The surface this binder covers is a largely helical face of the flagellar secretion chaperone FliS from Ectothiorhodospiraceae, where leucines and a phenylalanine lie among charged and polar side chains. The binder is a 93-residue miniprotein. All structures and binding effects described here are computed, and none is measured.

Target sequence: MTYANMKLNQYQQVNNQSAEYADPHRLIQMLMEGFITRTAEAKAAMERGDINAKNTAVKKACGILHGLLDSLDFDKGGELASNLASMYFYQEKTLLLGHSRNEPEKLDEVMRLMREVKAGWDGIRDQAASEPDQRQTPPPESVGSISVSG

Starting binder: MKFTREEVESIVEIMLGDDPENEDLREDLIELLMAGENLTEDEAVELYKKFKEKYPNLYADKTEEEIREIVSIAKKNGLFFILFIRYLIKLPR

Predicted structure:
Amino acid sequence: MTYANMKLNQYQQVNNQSAEYADPHRLIQMLMEGFITRTAEAKAAMERGDINAKNTAVKKACGILHGLLDSLDFDKGGELASNLASMYFYQEKTLLLGHSRNEPEKLDEVMRLMREVKAGWDGIRDQAASEPDQRQTPPPESVGSISVSG
Amino acid sequence: MKFTREEVESIVEIMLGDDPENEDLREDLIELLMAGENLTEDEAVELYKKFKEKYPNLYADKTEEEIREIVSIAKKNGLFFILFIRYLIKLPR
């Protein structure tokens, strides 16, 4: 049992409509979907000027990125895990810049990037209910070339 | 690419909140973000060591080799504050 599994339980408690344990691959999918949802909520709150709702949504989105980062297996994933980590850090930086400067286009950018990551994750076969491959080791070329310089 | 102080305070509020028990850490994080990407790699490593000494309970335990690698990647890609805050230290909450 890892810290990532504890974070996934925390995420499931927030979205308790389907509270059954999901397989580890599905749990990472739910984190990615949650990040997109929270970022969209932050964008909507930003555009209507609701600072409290924006702050809450940004805090939750950042927490999800931290959980995704904690799920990375650098020992087995090598350069690919490092590239994903760089991308998640770029998304957190860009999200916080968009938040602090009230720039909704930066929120759009991080949502688009996460949809691309999720598409790669979804394309990995979902065989994993009892498999050891619950860490993020995505296909290399679909996400490995994302620029992290602003 | 410099942040205003108001932008930095907003970012730190997201990361740490406004709990009075964290006032010293909040001020140190504001100063860190205001220093920004002006730090050299050696200065960034020394800043990490100072934070580790001052806040010994807030670290993800990393080897010195891992720290130098993270700092190098962070400086090359303009990610220092995010990597420092999220990867080299563990913020309360």
């Amino acid at each position: 049992m890892t810290y990532a599994n504890m974070k996934l339980n925390q995420y499931q408690q927030v979205n308790n409509q389907s509270a059954e344990y999901a397989d580890p691959h599905r749990l990472i999918q739910m984190l990615m979907e949650g990040f997109i949802t929270r970022t969209a909520e932050a964008k909507a709150a930003m555009e209507r000027g609701d600072i409290n709702a924006k702050n809450t949504a940004v805090k939750k989105a950042c927490g999800i990125l931290h959980g995704l980062l904690d799920s990375l297996d650098f020992d087995k994933g090598g350069e690919l895990a490092s590239n994903l980590a760089s991308m998640y850090f770029y998304q957190e930086k860009t999200l916080l810049l968009g938040h602090s400067r009230n720039e909704p286009e930066k929120l759009d950018e991080v949502m688009r990037l996460m949809r691309e990551v999720k598409a790669g994750w979804d394309g990995i076969r979902d065989q994993a209910a009892s498999e050891p491959d619950q860490r993020q080791t995505p296909p290399p070329e679909s996400v490995g070339s994302i620029s992290v310089s602003g | 690419m410099k942040f205003t102080r108001e932008e930095v305070e907003s970012i730190v509020e997201i990361m740490l909140g406004d709990d009075p028990e964290n006032e010293d850490l909040r001020e140190d994080l504001i100063e860190l973000l205001m220093a920004g990407e002006n730090l050299t790699e050696d200065e960034a490593v020394e800043l990490y060591k100072k934070f580790k000494e001052k806040y010994p309970n807030l670290y993800a335990d990393k080897t010195e080799e891992e720290i130098r690698e993270i700092v190098s990647i962070a400086k090359k890609n303009g990610l220092f504050f995010i990597l420092f805050i999220r990867y080299l230290i563990k913020l309360p909450r």

At the start, the binder's first helix lies along target Asn55, Val58, Lys59, Leu96 and His99 to Arg101, with the preceding loop against Leu97. Its fifth helix covers target Phe89, Glu92 and Lys93. Each round mutates the incumbent, the best binder so far.

## Round 1: positions 14 and 83

Problem: In predicted binding, is p.Ile14Val + p.Leu83Val an improvement or a regression?

Solution: Neither; it performs on par, and the starting design stays. In the binder's first helix, Val14 keeps isoleucine's contacts with target Asn55, Val58, Lys59 and His99. In the fifth, Val83 still meets target Phe89 and adds Glu92, while binder Leu79 leaves target Lys93. The shorter hydrophobic side chains apparently reach far enough.

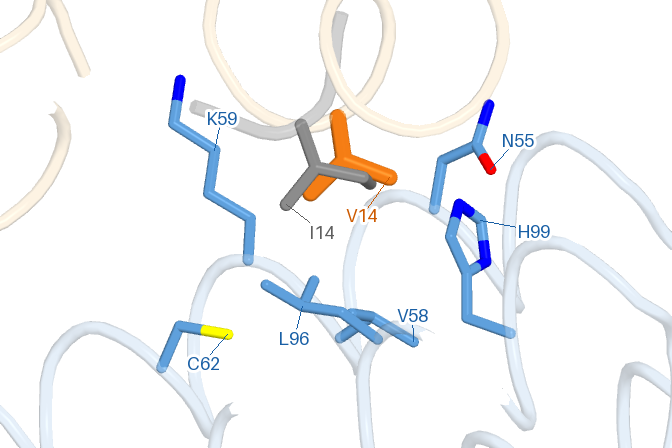
The site of p.Ile14Val, with the old side chain gray, the new one orange, and target residues including Asn55, Val58, Lys59 and His99 blue. Throughout, dashed lines are the polar contacts of just the one model drawn; only those that persist from model to model count as bonds in the text.

## Round 2: positions 3 and 82

Problem: Would ordering p.Phe3Leu + p.Ile82Val give us a better predicted binder?

Solution: Yes, and it becomes the incumbent. In the binder's opening loop, Phe3 rested on target Leu97, whereas Leu3 only grazes Leu97 and Arg101. In the fifth helix, Val82 keeps target Glu92 and Lys93 but gives up Phe89, and binder Phe81 now reaches Lys93. Trimming may let the helix settle differently, but neither mutation can be credited alone.

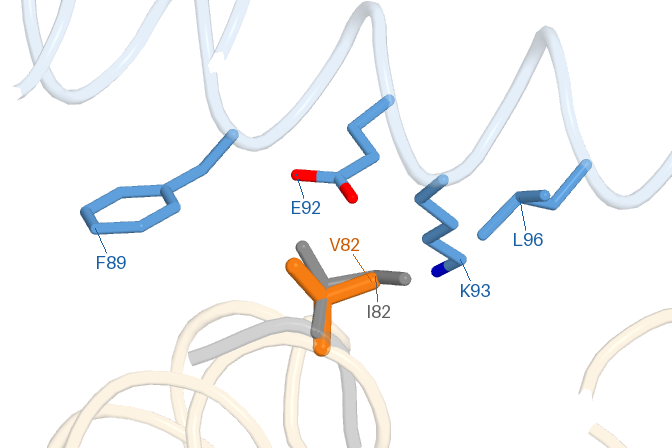
Binder p.Ile82Val beside target Phe89, Glu92, Lys93 and Leu96.

## Round 3: positions 3 and 86

Problem: Does p.Leu3Ser + p.Arg86Ala tend to improve or spoil modelled binding?

Solution: It spoils it badly, and is dropped. Binder Leu3 brushed target Leu97 and Arg101. Arg86, on the binder's fifth helix, lay against target His66 and Leu69, hydrogen-bonded to His66 and formed a salt bridge with Glu92. The variant cannot be placed reliably, so its contacts are unknown; both small replacements probably remove useful surface.

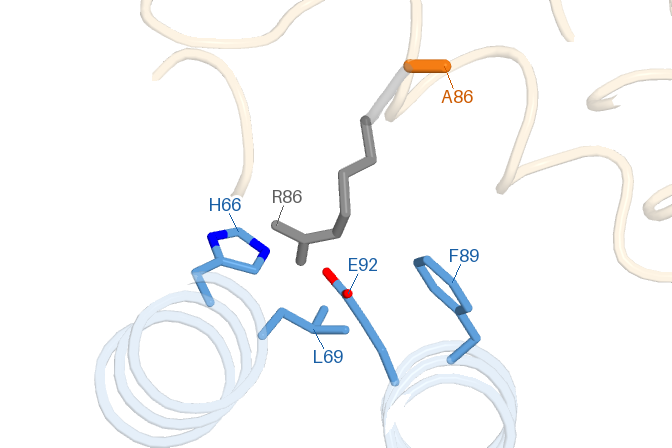
Binder p.Arg86Ala, overlaid on the earlier design's pose, near target His66, Leu69, Phe89 and Glu92.

## Round 4: positions 13 and 83

Problem: Does p.Glu13Trp + p.Leu83Phe make this a better binder in the model?

Solution: No, a worse one, so the incumbent stands. Glu13, in the binder's first helix, skimmed target Asn55 and Lys59; Trp13 finds no lasting partner. Phe83 meets target Phe89 just as leucine did. Binder Ser10 leaves target Ser100, and binder Arg86 loses its His66 hydrogen bond and trades Glu92 for Asp70 on the target. The added bulk seems to disturb neighbours without earning contacts.

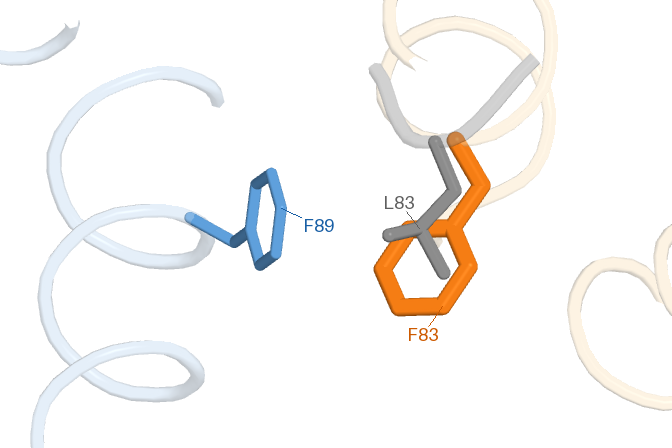
Binder p.Leu83Phe beside target Phe89.

## Round 5: positions 10 and 83

Problem: Is p.Ser10Tyr + p.Leu83Phe predicted to weaken the interaction?

Solution: Yes, severely, and the pair is discarded. Ser10, in the binder's first helix, sat against target Ser100, and binder Leu83 against target Phe89. No trustworthy arrangement emerges for the variant. Since Phe83 still allowed one in round 4, crowding by Tyr10 is a reasonable but unproven suspect.

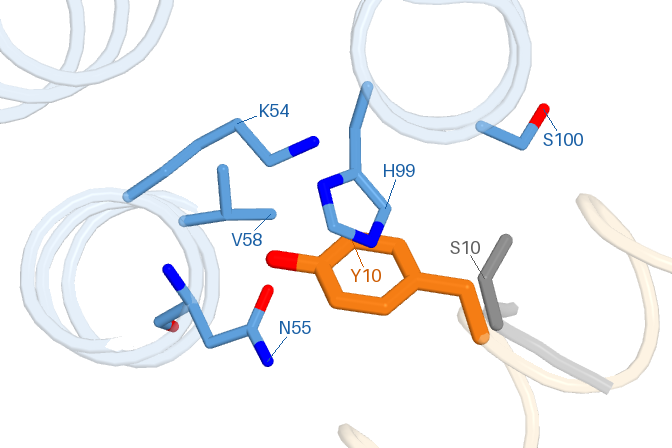
Binder p.Ser10Tyr, overlaid on the earlier design's pose, near target Asn55, Val58, His99 and Ser100.

## Round 6: positions 10 and 86

Problem: Is p.Ser10Gly + p.Arg86Met a computed improvement or a regression?

Solution: A regression, which is not kept. Binder Gly10 loses target Ser100 and only brushes His99. Met86 lies against target His66, Leu69, Phe89 and Glu92, but cannot make arginine's hydrogen bond or salt bridge. Elsewhere, binder Leu3, Met15 and Ile70 gain packing on target Leu97, Cys62 and Phe89, respectively. Lost polar bonds, or glycine's tendency to loosen a helix, may outweigh those gains.

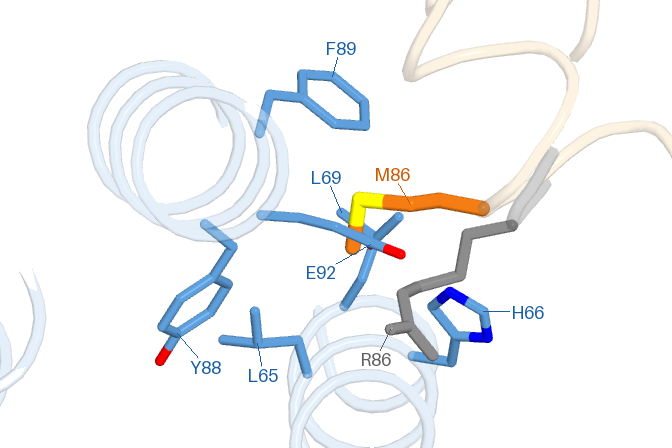
Binder p.Arg86Met, with the old binder overlaid on the new pose, near target His66, Leu69, Phe89 and Glu92.

## Round 7: position 86

Problem: Should we expect a better binder from ordering p.Arg86Tyr?

Solution: Yes, a better binder is predicted, and Tyr86 is carried forward. It keeps the packing on target His66 and Leu69, and replaces arginine's bonds to His66 and Glu92 with a hydrogen bond to Asp70. The salt bridge is therefore dispensable. A rigid ring with a polar tip plausibly suits this partly hydrophobic, partly acidic patch.

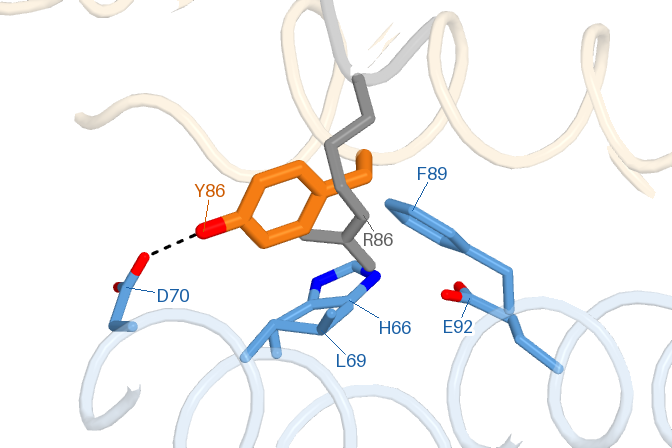
Binder p.Arg86Tyr among target His66, Leu69, Asp70, Phe89 and Glu92.

## Round 8: positions 78 and 85

Problem: Is p.Gly78Tyr + p.Ile85Val expected to improve or spoil binding?

Solution: It tends to spoil it in the model, so we keep the incumbent. Gly78, in the loop before the binder's fifth helix, made a backbone hydrogen bond to target Lys93; Tyr78 holds no stable contact. Neither isoleucine nor valine at binder position 85 steadily engages the target. Binder Met15 and Tyr86 also lose target Leu96 and Leu69, respectively. The loop may need a backbone shape that glycine adopts most easily.

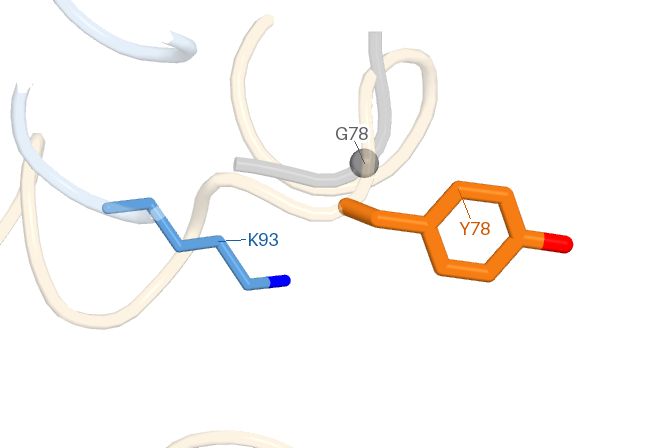
Binder p.Gly78Tyr near target Lys93.

## Round 9: positions 81 and 83

Problem: Does p.Phe81Trp + p.Leu83Val make a better predicted binder?

Solution: Yes, it does, and both mutations join the incumbent. In the binder's fifth helix, Phe81 touched target Lys93, while Trp81 spans Lys93 and Leu96. Val83 retains target Phe89, and binder Ile11 gains target Ser100. The broader ring may cover the lysine's carbon chain and the leucine together, although its share of the gain is not isolated.

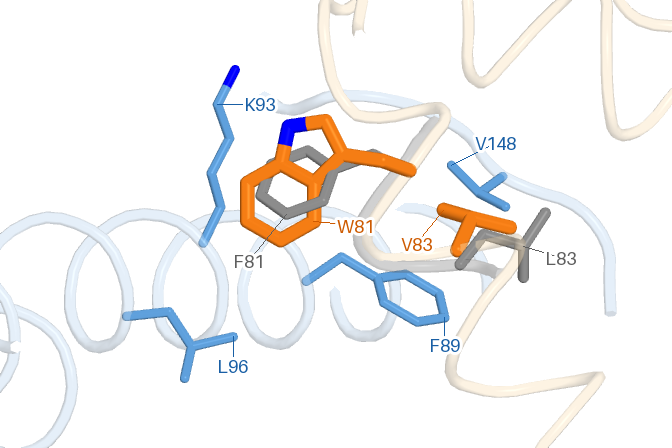
Binder p.Phe81Trp + p.Leu83Val near target Phe89, Lys93, Leu96 and Val148.

## Round 10: positions 7 and 10

Problem: Does p.Glu7Gln + p.Ser10Arg weaken the modelled interaction?

Solution: Yes, greatly, and it is set aside. Glu7, in the binder's first helix, lay against target Ser100 and Arg101 and formed a salt bridge with the latter; Ser10 lightly touched target His99 and Ser100. The variant's placement is too uncertain to read. Removing a negative charge and adding a bulky positive one near target Arg101 could each hurt.

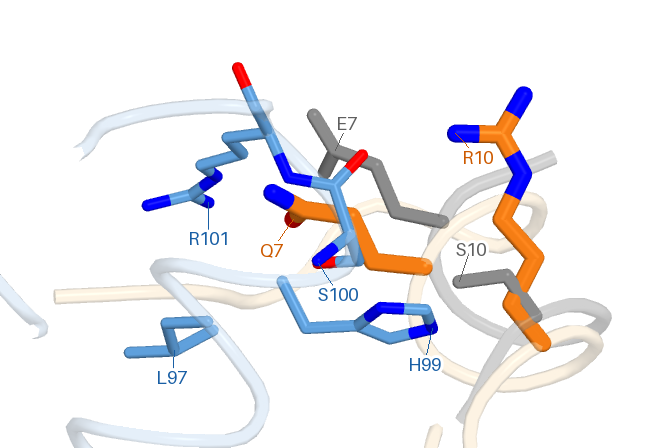
Binder p.Glu7Gln + p.Ser10Arg, overlaid on the earlier design's pose, near target Leu97, His99, Ser100 and Arg101.

## Round 11: position 14

Problem: For computed binding, is p.Ile14Val alone an improvement or a regression?

Solution: Neither; it is about level, and Ile14 stays. Valine keeps target Asn55, Val58, Lys59 and His99 but no longer reaches Leu96, and binder Lys90 loses its salt bridge to target Asp70. As round 1 suggested, isoleucine's extra carbon seems to matter little.

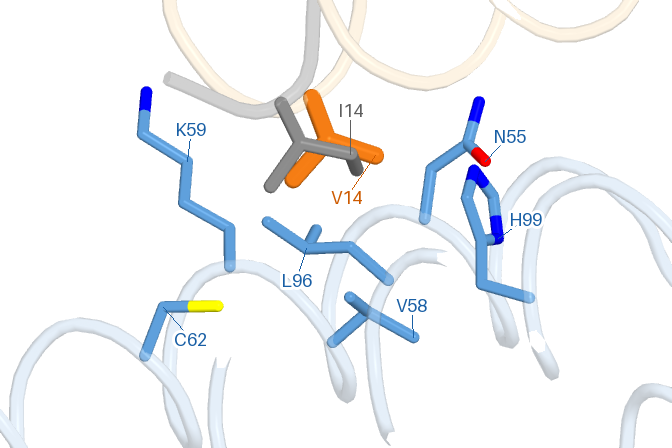
Binder p.Ile14Val among target Asn55, Val58, Lys59, Leu96 and His99.

## Round 12: position 7

Problem: Would ordering p.Glu7Val give us a better binder, by prediction?

Solution: No, a far worse one, so Glu7 remains. Valine cannot reproduce glutamate's salt bridge to target Arg101, and the model finds no dependable way to seat the binder. This single mutation isolates the position and, together with round 10, suggests that the charge pair anchors the first helix.

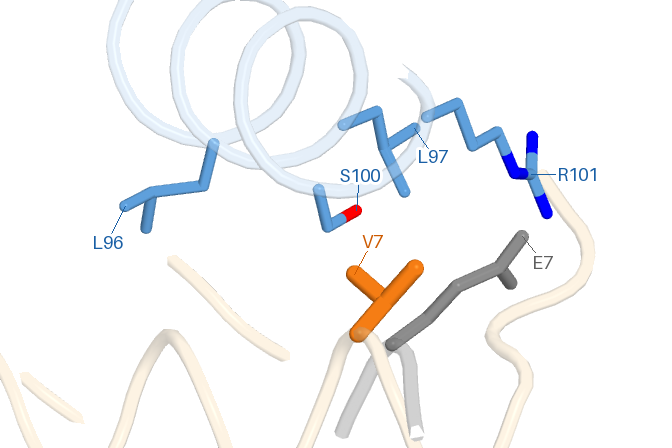
Binder p.Glu7Val, overlaid on the earlier design's pose, near target Leu96, Leu97, Ser100 and Arg101.

## Round 13: position 3

Problem: Does p.Leu3Val tend to improve or spoil predicted binding?

Solution: It tends to spoil it, and Leu3 is retained. In this incumbent, leucine packs against target Leu97, which valine scarcely reaches. The binder shifts on the target, and its Ile11 loses target Ser100. This loop position probably needs a longer hydrophobic side chain than valine.

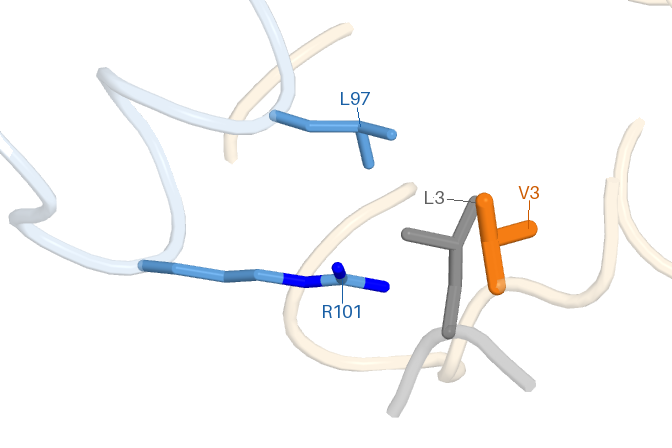
Binder p.Leu3Val beside target Leu97 and Arg101.

## Round 14: position 13

Problem: Does p.Glu13Tyr make this a better binder in the calculation?

Solution: Yes, it does, giving a new incumbent. Glutamate only grazed target Asn55, whereas tyrosine rests against it. Binder Ser10 gains packing on target Ser100, and binder Arg93 meets target His66 and takes over the Asp70 salt bridge from binder Lys90; binder Met15 leaves target Leu96. The ring may offer the asparagine a flat surface. Aromaticity alone seems insufficient, since Trp13 made no such contact in round 4, albeit alongside another mutation.

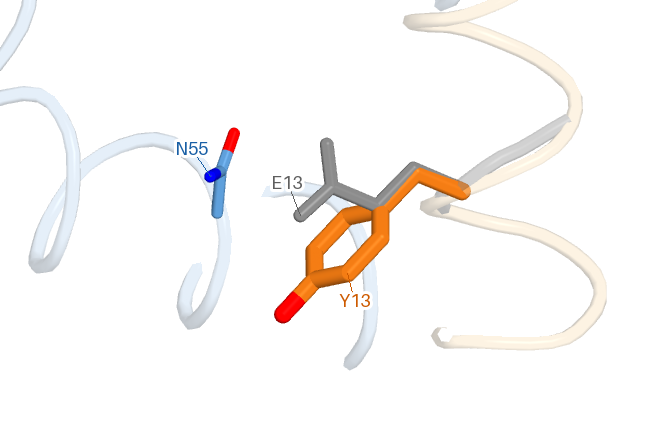
Binder p.Glu13Tyr beside target Asn55.

## Round 15: position 38

Problem: Is p.Asn38Asp expected to weaken the interaction?

Solution: No, the predicted interaction is essentially unaffected, and Asn38 stays. Neither residue at this binder loop position keeps contact with the target, so the added charge presumably has no partner. Binder Ser10 loses its hydrogen bond to target His99 and its packing on Ser100, at no evident cost.

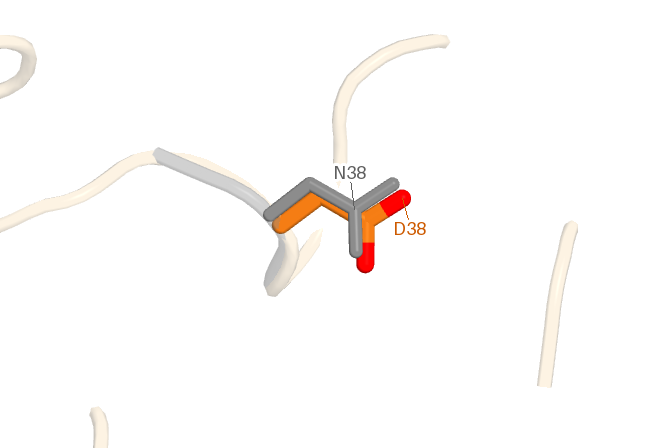
Binder p.Asn38Asp, with no target residue close enough to draw.

## Round 16: positions 1 and 77

Problem: In the model, is p.Met1Glu + p.Asn77Lys an improvement or a regression?

Solution: Neither; it matches the incumbent and is not adopted. At the binder's N-terminus, Glu1 swaps methionine's packing on target Arg101 for a salt bridge. In the fourth helix, Lys77 hydrogen-bonds to target Ser86, where asparagine bonded to the backbone of target Ser145. The salt bridge to target Asp70 passes from binder Arg93 back to Lys90. These look like roughly even trades.

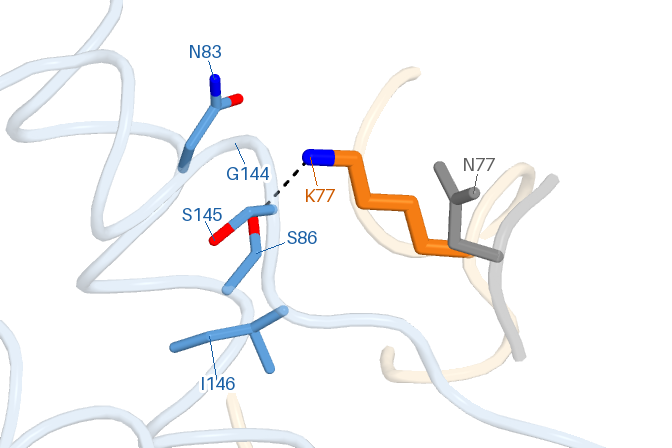
Binder p.Asn77Lys near target Asn83, Ser86, Gly144, Ser145 and Ile146.

## Round 17: position 81

Problem: Would ordering p.Trp81Val give us a better predicted binder?

Solution: No, a much worse one, and Trp81 stays. Tryptophan covered target Lys93 and Leu96; valine holds on to neither. The binder moves, its Lys2, Ile11 and Ile14 losing target Arg101, Ser100 and Leu96, respectively, while its Met15 gains target Cys62. The large ring appears to steady the interface well beyond its own contacts.

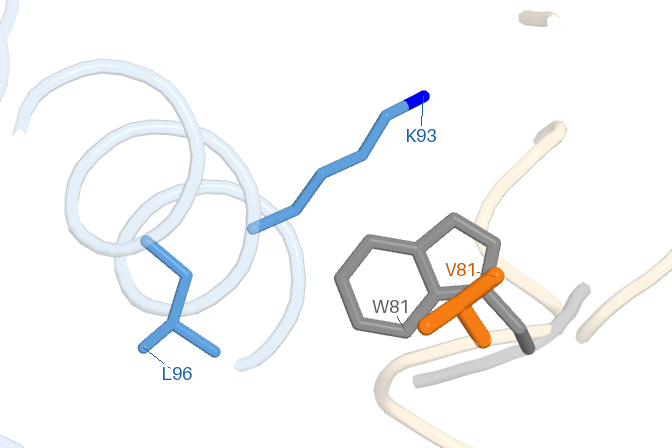
Binder p.Trp81Val beside target Lys93 and Leu96.

## What this target wants

The best design is the one from round 14, carrying p.Phe3Leu + p.Glu13Tyr + p.Phe81Trp + p.Ile82Val + p.Leu83Val + p.Arg86Tyr. It is predicted to bind far better than the start, with a confidently modelled interface.

Final binder: MKLTREEVESIVYIMLGDDPENEDLREDLIELLMAGENLTEDEAVELYKKFKEKYPNLYADKTEEEIREIVSIAKKNGLFWVVFIYYLIKLPR

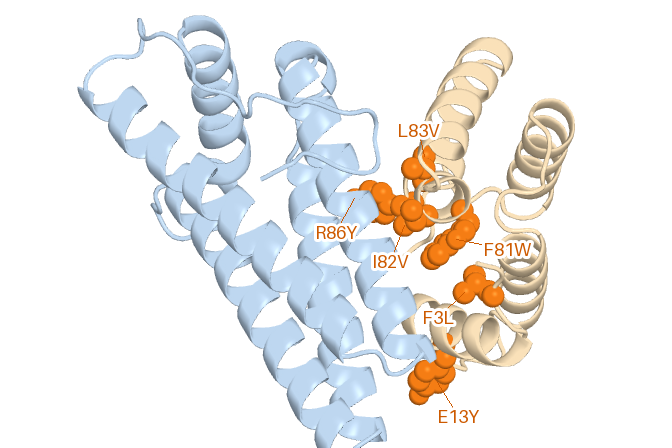
The whole final complex, with the target pale blue, the binder pale orange and the side chains that differ from the start as orange spheres.

At the binder's N-terminal end, the predictions favor glutamate at position 7 facing target Arg101, leucine at 3 against Leu97, and tyrosine at 13 against Asn55. Binder Ile11 covers target Leu96 and Ser100, and either isoleucine or valine serves at 14, beside target Val58.

In the fifth helix, they favor tryptophan at 81 across target Lys93 and Leu96, and tyrosine at 86 against target His66, although its hydrogen bond to Asp70 does not persist in the final model. Binder Leu79, Val82 and Val83 supply aliphatic packing around target Phe89.

The predictions argue most clearly against valine at binder positions 3, 7 and 81. On evidence from paired mutations only, they also favor keeping Ser10 and Gly78, and avoiding phenylalanine at 83 and alanine or methionine at 86.